Designing a minibinder for a DUF7668 domain protein

The target is a DUF7668 domain-containing protein from Gammaproteobacteria.

Target sequence: MIIEPRAVKDEESAHPIAGSWRPIFRDVVKAFAEDDFELSQVVPGVAPVDPSIASQNRAYVRNYGELLVELPEDTWATSCAQWMGQHWEVLVDLYIKGEGASDLVLTGHINELNGKPQFTVGLIYVP

Starting minibinder: PPSAGESAKEMLISALEYILEKYGGEDEEVAEMLEEAIELFEEGDEEAVEEAREIARELMKRLPAFFAYLIKIHLFLYLEDEARRQ

In silico complex, binder last:
């Protein structure tokens, strides 16, 4: 039995992605895997995607040369969030078809709005 | 852990030094990798940073999650800061 982590407002250390946030990231990456980097269909808990960010992410993933897959449970062991004082920066490790883990990381931030998380999609990059 | 008020570069190096202090005795190869990464990030030119990033990616695979997270976030913040300076 796995106890899901809670969101932690700790400016000193990064922590695992909160359990309550994980469906948001799964939905986002599922859309990206279907080439919908704009999230043209509304995804609950996600702010509208900046068109420039969507365009850059699509190009970057295509240049990487592999196909993204839906997030597996394995990503939660290595993905993390850091409280920055007014929001969390998040780093979610992405997976690719046939090879499992990739070097690609989805970035962005989480804000609390009325007690609920809202994700703003950032750039995908390789560390 | 790094403290508020330091530059992104200083915070990354402080994080690596912290890991070396707390974990370096557990694995001599990891300790050497941390020392090399610290030197390269301190050197700071483009080629040194590229090499340091390769070492950091390997460190994130070999370290316990707590330390891997620390590298992951501080490396991201450092690279983001470098990109803004360009």

No experiment stands behind the structures or binding outcomes here; all are computed predictions.

The first mutant carries L75F. The binder's Leu75, in helix 4, rests against Pro127, the last residue of the target sequence. This variant is predicted to bind far less tightly than the starting design. It has no reliable modelled position on the target, so its contacts can't be read. A rigid phenyl ring may simply fit poorly where leucine sits.

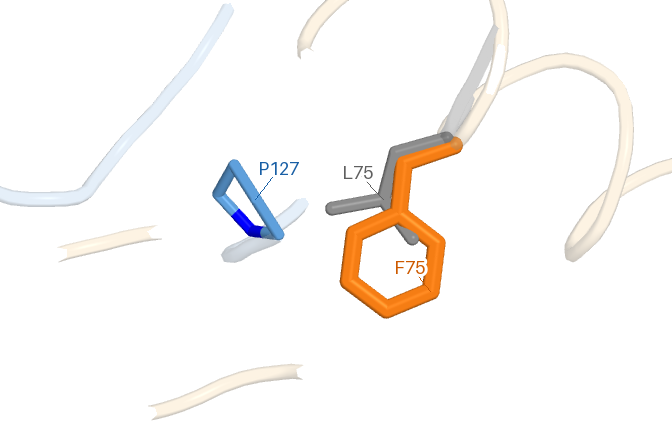
L75F laid onto the earlier pose beside target Pro127, with the old side chain gray, the new one orange and the target blue. Here and below, any dashes link polar atoms that lie close in one sampled model; only those that persist from model to model count as bonds in the text.

Next comes I73V, also in helix 4, where the binder's Ile73 touches target Ala14 and Gln82. Predicted recognition of the target is much poorer, and the placement is again uncertain. Valine is only one carbon smaller, but that carbon may be needed to fill the space between these target residues.

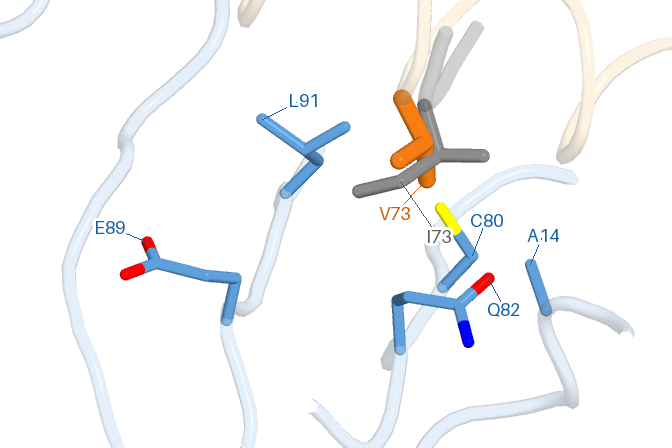
I73V with target Ala14, Cys80, Gln82, Glu89 and Leu91.

R53Q moves to helix 3, where the binder's Arg53 hydrogen-bonds to the backbone of target Val126. The replacement is expected to make the binder far less potent, and no dependable complex emerges. Glutamine can donate hydrogen bonds too, but it probably lacks the reach or charge that suits this end of the target.

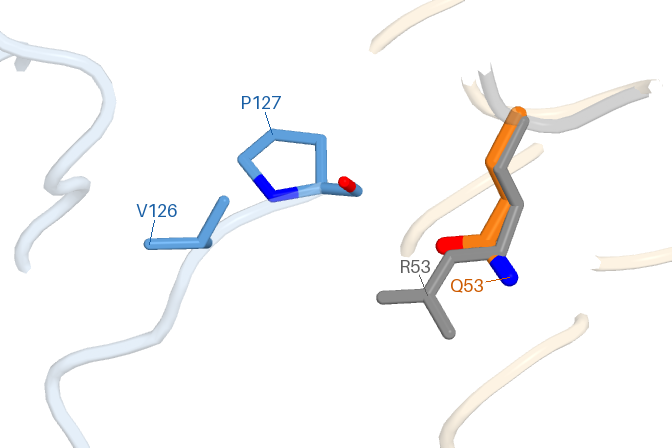
R53Q laid onto the earlier pose, near target Val126 and Pro127.

K72G removes a side chain from helix 4. The binder's Lys72 lies along target Cys80 and Leu91 and forms a salt bridge with Asp93. Predicted binding suffers badly, with no convincing fit. Glycine offers neither a carbon chain nor a charge, and it tends to destabilize helices, so several losses could add up.

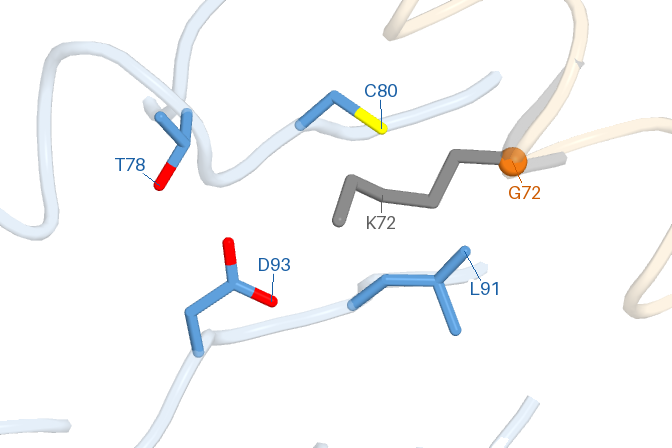
K72G laid onto the earlier pose, with target Thr78, Cys80, Leu91 and Asp93.

The next replacement is L79K, further along helix 4, where the binder's Leu79 touches target Pro127. The predicted effect on binding is strongly positive, and this becomes the best design so far. Lys79 leans on target Tyr125 instead. Elsewhere, binder Arg57 gains contact with Val126 and binder Phe76 with Glu89, while Arg53 loses its hydrogen bond and binder Leu77 leaves Met84. With so much shifting, the gain may reflect how the whole binder settles more than lysine's charge.

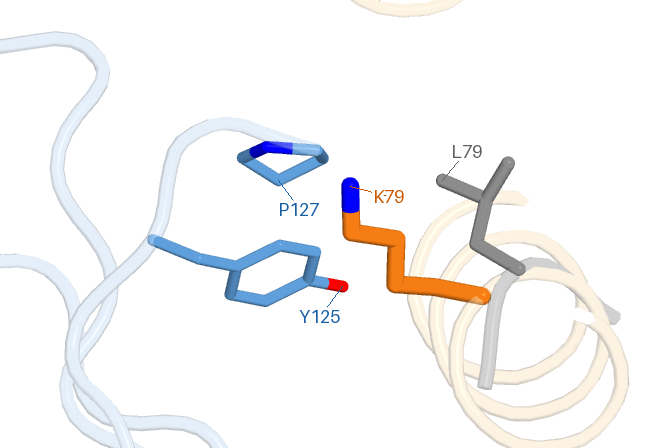
L79K with target Tyr125 and Pro127.

With Lys79 in place, the next mutant combines Y69F, L70A and F76H in helix 4. The binder's Tyr69 covers target Ala14, His15, Pro16, Thr78 and Cys80 and hydrogen-bonds to the backbone of Ala77. Its Leu70 has no steady contact, and its Phe76 touches target Glu89, Leu91, Thr107 and Tyr125. Predicted affinity improves on the best design so far, and all three replacements carry forward.

Phe69 gives up the hydrogen bond but covers the same patch plus Ser79, while Ala70 stays clear of the target. His76 keeps Leu91 and Thr107 and hydrogen-bonds to Glu89 and Tyr125, and binder Leu77 returns to Met84. A polar ring plausibly suits this partly polar site, but the credit can't be divided among the replacements.

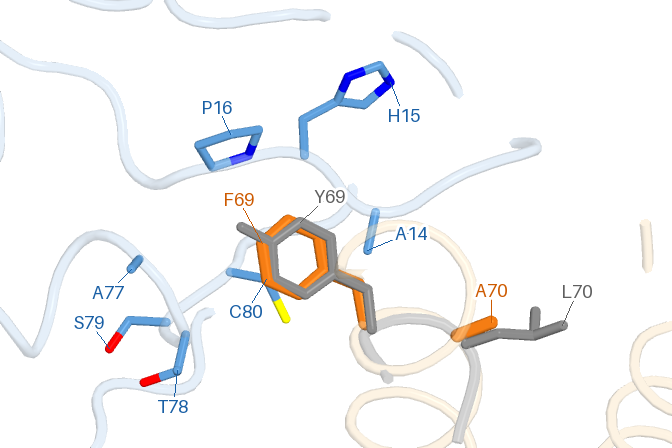
Y69F and L70A, with target Ala14, His15, Pro16 and Ala77 through Cys80.

R53Y follows. In the current design, the binder's Arg53 lies against target Pro127. The variant is predicted to bind far less tightly than the best design so far. Tyr53 finds no lasting partner, and new contacts from binder Ile73 to Cys80 and from Lys79 to Pro127, including a backbone hydrogen bond, don't compensate. A stiff ring seems unable to stand in for a long, flexible, charged side chain.

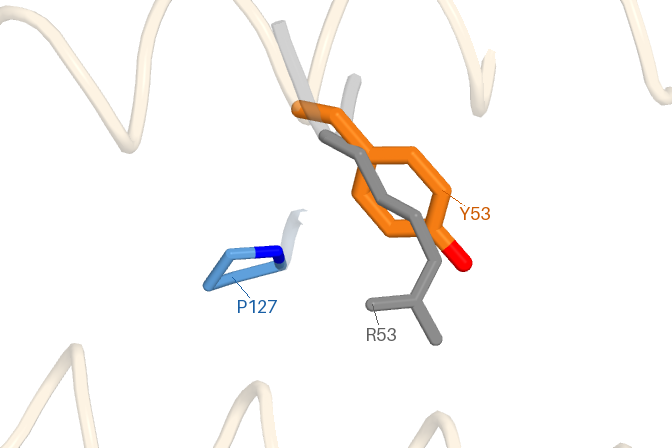
R53Y beside target Pro127.

F69L replaces the binder ring that spans target Ala14 to Pro16 and Thr78 to Cys80. Modelled recognition is much poorer. Leu69 reaches only Thr78 and Cys80, and binder Lys72 trades its Cys80 contact for a hydrogen bond to the Thr78 backbone. Being hydrophobic is apparently not enough: it seems to take a broad ring to bridge both stretches of the target.

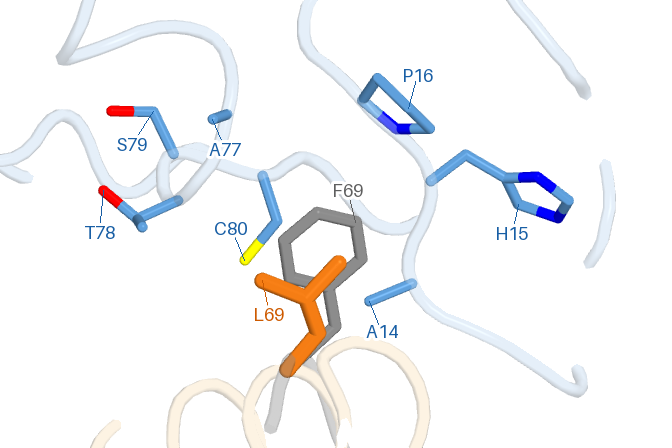
F69L with target Ala14, His15, Pro16 and Ala77 through Cys80.

The next mutant carries R57M, L75D and L77P. In helix 3, the binder's Arg57 touches target Val126 and hydrogen-bonds to the Pro127 backbone; in helix 4, Leu75 meets Pro127 and Leu77 meets Met84. The combination is expected to leave the binder far less potent, and its position on the target is unresolved. Methionine can't keep the hydrogen bond, aspartate puts charge at a nonpolar contact, and proline disrupts helices. Any of these could be responsible.

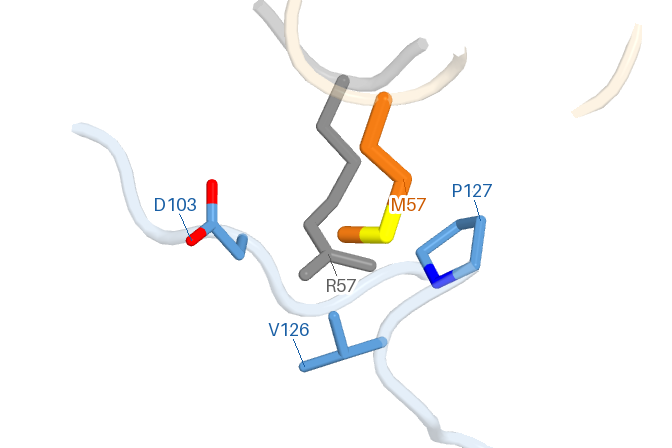
R57M laid onto the earlier pose, with target Asp103, Val126 and Pro127.

K72H, K79E and E80N arrive together in helix 4. The binder's Lys72 touches Cys80 and Leu91 and pairs with Asp93, its Lys79 lies on Tyr125, and its Glu80 sits near the like charge of target Glu89. Predicted binding suffers severely, with no trustworthy arrangement of the two proteins. Losing both lysines, and with them the Asp93 salt bridge, may outweigh any relief from neutralizing Glu80, though none of these effects is isolated.

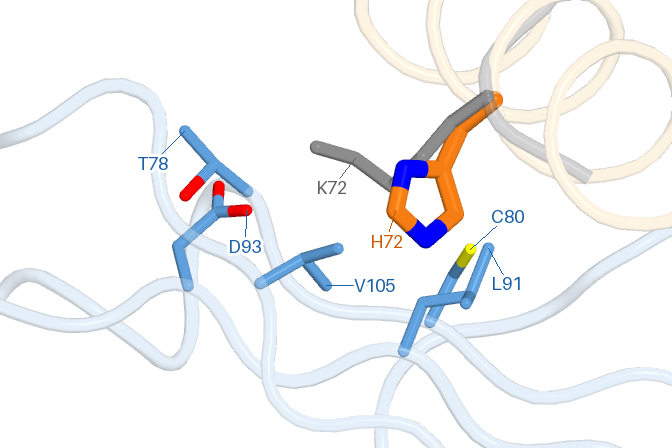
K72H laid onto the earlier pose, with target Thr78, Cys80, Leu91, Asp93 and Val105.

K79L restores the original residue where the binder's Lys79 touches target Tyr125. The computed effect on binding is positive, making this the best design so far. Leu79 now touches both Tyr125 and Pro127. Binder Arg53 regains its hydrogen bond to Val126, His76 sits more snugly against Tyr125, and Leu77 picks up Glu89.

Leucine trailed lysine earlier, when it reached only Pro127, but the binder has since changed at positions 69, 70 and 76. The better choice at 79 seems to depend on those surroundings, and in both comparisons the favored design gains packing against Tyr125.

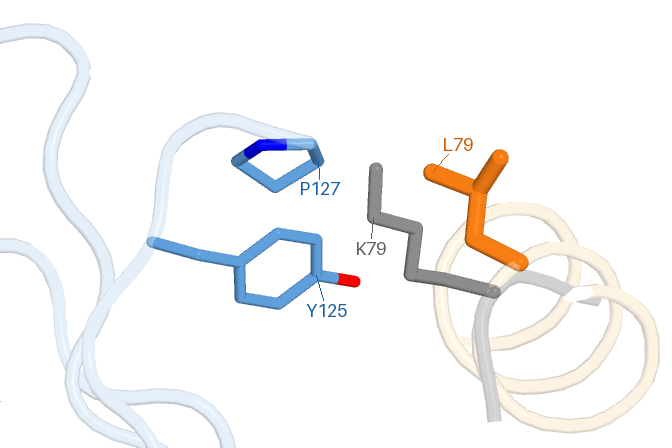
K79L with target Tyr125 and Pro127.

With Leu79 carried forward, R53L replaces the binder arginine that hydrogen-bonds to the Val126 backbone and touches Pro127. Predicted affinity falls steeply from the best design so far. Leu53 makes no steady contact, binder Arg57 loses Val126, and Leu75 loses Pro127. Glutamine, tyrosine and leucine all fare poorly here, suggesting that arginine's length and charged tip help hold this edge of the interface together.

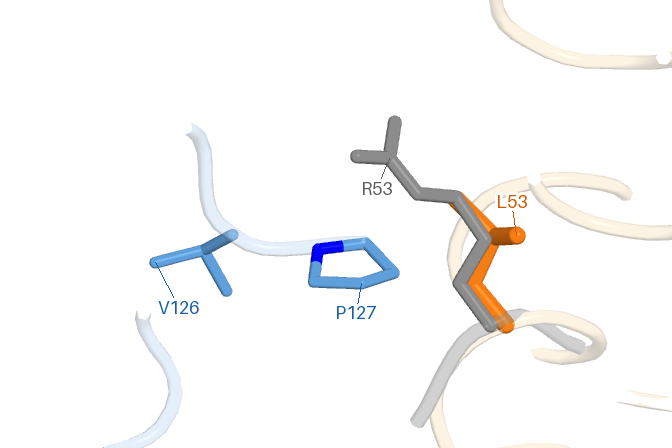
R53L with target Val126 and Pro127.

K72E reverses the charge of the binder's Lys72, which still lies across Cys80 and Leu91 and pairs with Asp93. This variant is predicted to bind far less tightly and can't be placed with any certainty. Glutamate would likely repel Asp93. Along with the glycine and histidine mutants, this points to a need for a long, positive side chain.

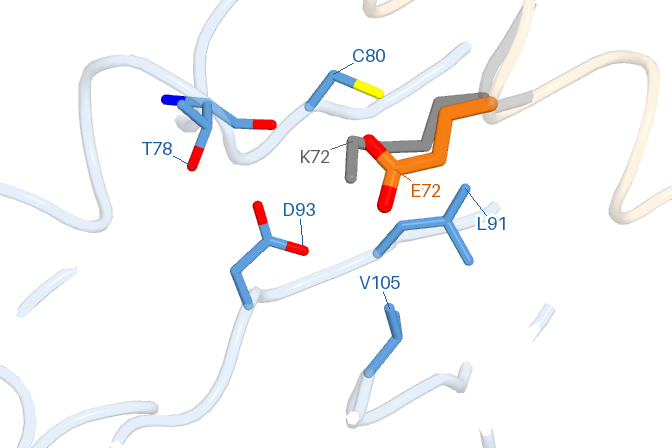
K72E laid onto the earlier pose, with target Thr78, Cys80, Leu91, Asp93 and Val105.

R57L comes next. The binder's Arg57 now touches target Asp103 and Val126 and hydrogen-bonds to the Pro127 backbone. Predicted recognition is poorer, though the drop is smaller than with R53L. Leu57 keeps only a nonpolar contact with Pro127, and binder His76 loses its packing against Tyr125. Leucine probably preserves some surface contact while giving up arginine's reach and hydrogen bonding.

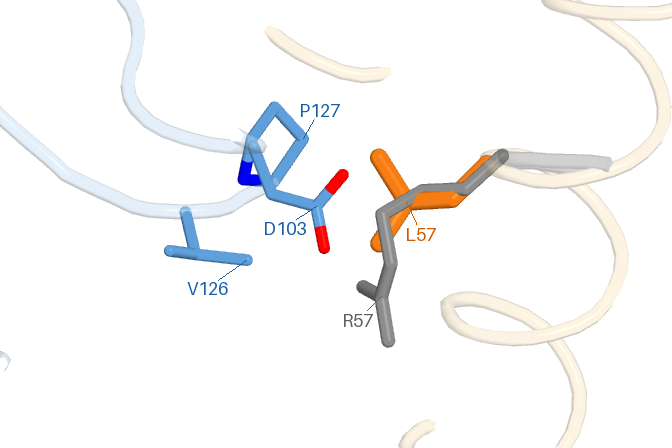
R57L with target Asp103, Val126 and Pro127.

Another mutant joins R57K, F66V and F69L. The binder's Arg57 spans Asp103, Val126 and Pro127, its Phe66 in helix 4 only grazes target Ser13, and its Phe69 covers the patch from Ala14 to Pro16 and Thr78 to Cys80. The result is expected to be a far less potent binder. Lys57 forms a salt bridge with Asp103 but lets go of the other partners, Val66 has no steady contact, and Leu69 again reaches only Thr78 and Cys80. F69L was very costly alone and could account for the decline, so little can be concluded about the other replacements.

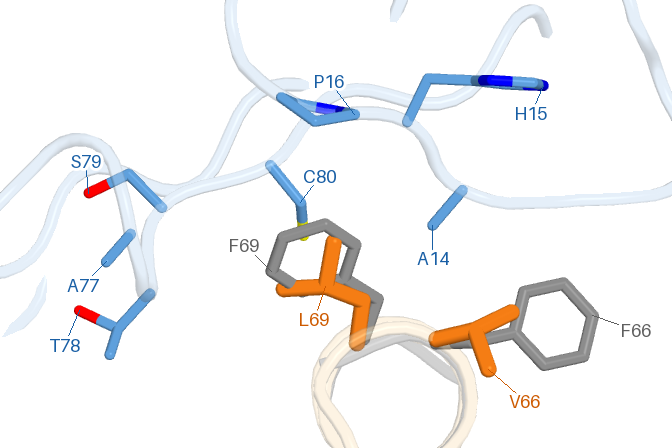
F69L and F66V, with target Ala14, His15, Pro16 and Ala77 through Cys80.

P1F changes the binder's first residue, a loop proline with no steady target contact. Predicted binding is essentially unaffected, and the best design so far keeps its place. Phe1 just brushes target Glu12, while binder Leu77 loses its contact with Glu89. A glancing touch from a chain end probably adds little.

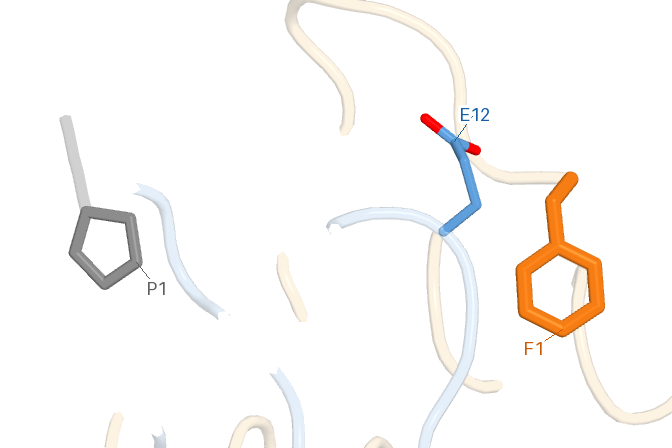
P1F near target Glu12, with the old binder laid onto the new pose.

P1Q, M60F and F69N are then tried together. Neither the binder's Pro1 nor its Met60, in helix 3, steadily touches the target, whereas Phe69 covers its broad patch. The predicted effect on binding is negative. Gln1 stays clear, Phe60 skims Pro127, and Asn69 retains only Cys80. Binder Lys72 also leaves Cys80 and Leu91 and hydrogen-bonds to the Thr78 backbone. Loss of the ring is the likeliest cause, although the contacts don't explain why this mutant declines less than F69L alone.

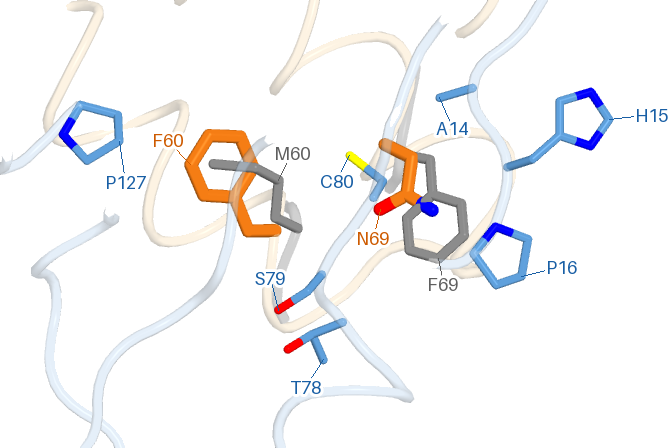
F69N and M60F, with target Ala14 through Pro16, Thr78 through Cys80, and Pro127.

The best design overall is the one reached with K79L. It differs from the start by Y69F, L70A and F76H, has a confidently modelled interface, and is predicted to bind far better than the starting design.

Final sequence: PPSAGESAKEMLISALEYILEKYGGEDEEVAEMLEEAIELFEEGDEEAVEEAREIARELMKRLPAFFAFAIKIHLHLYLEDEARRQ

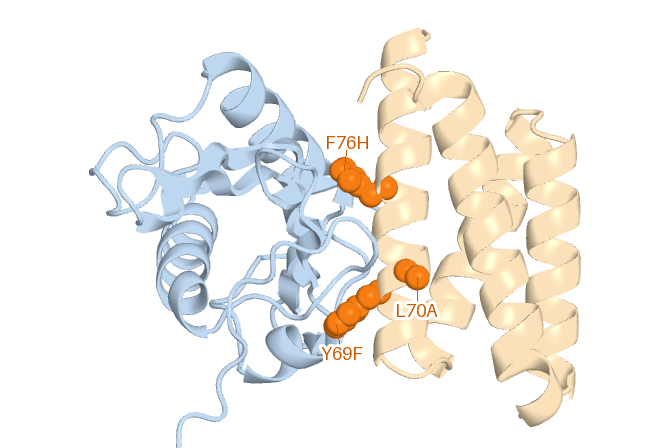
The final complex, with the target pale blue, the binder pale orange and the side chains that differ from the start as orange spheres.

For this target, the predictions favor a binder whose helix 4 carries most of the interface. Position 69 wants an aromatic ring wide enough to bridge target Ala14 to Pro16 and Thr78 to Cys80. Position 72 wants lysine, lying across Cys80 and Leu91 to reach Asp93. Isoleucine suits 73, against Ala14, Gln82 and Leu91, and leucine suits 75, against Pro127. Histidine at 76 offers hydrogen bonds to Glu89 and Tyr125, though it was never tested alone. Leu77 adds contact with Met84 and Glu89, and in this setting leucine is preferred at 79, touching Tyr125 and Pro127. From helix 3, arginines at 53 and 57 are favored for holding the backbone of Val126 and Pro127.

The predictions argue against smaller, nonaromatic residues at 69, removing or reversing the charge at 72, trimming 73 to valine, enlarging 75 to phenylalanine, and swapping either arginine for an uncharged residue. Aspartate at 75 and proline at 77 are also suspect, on general chemistry and the evidence of one combined mutant.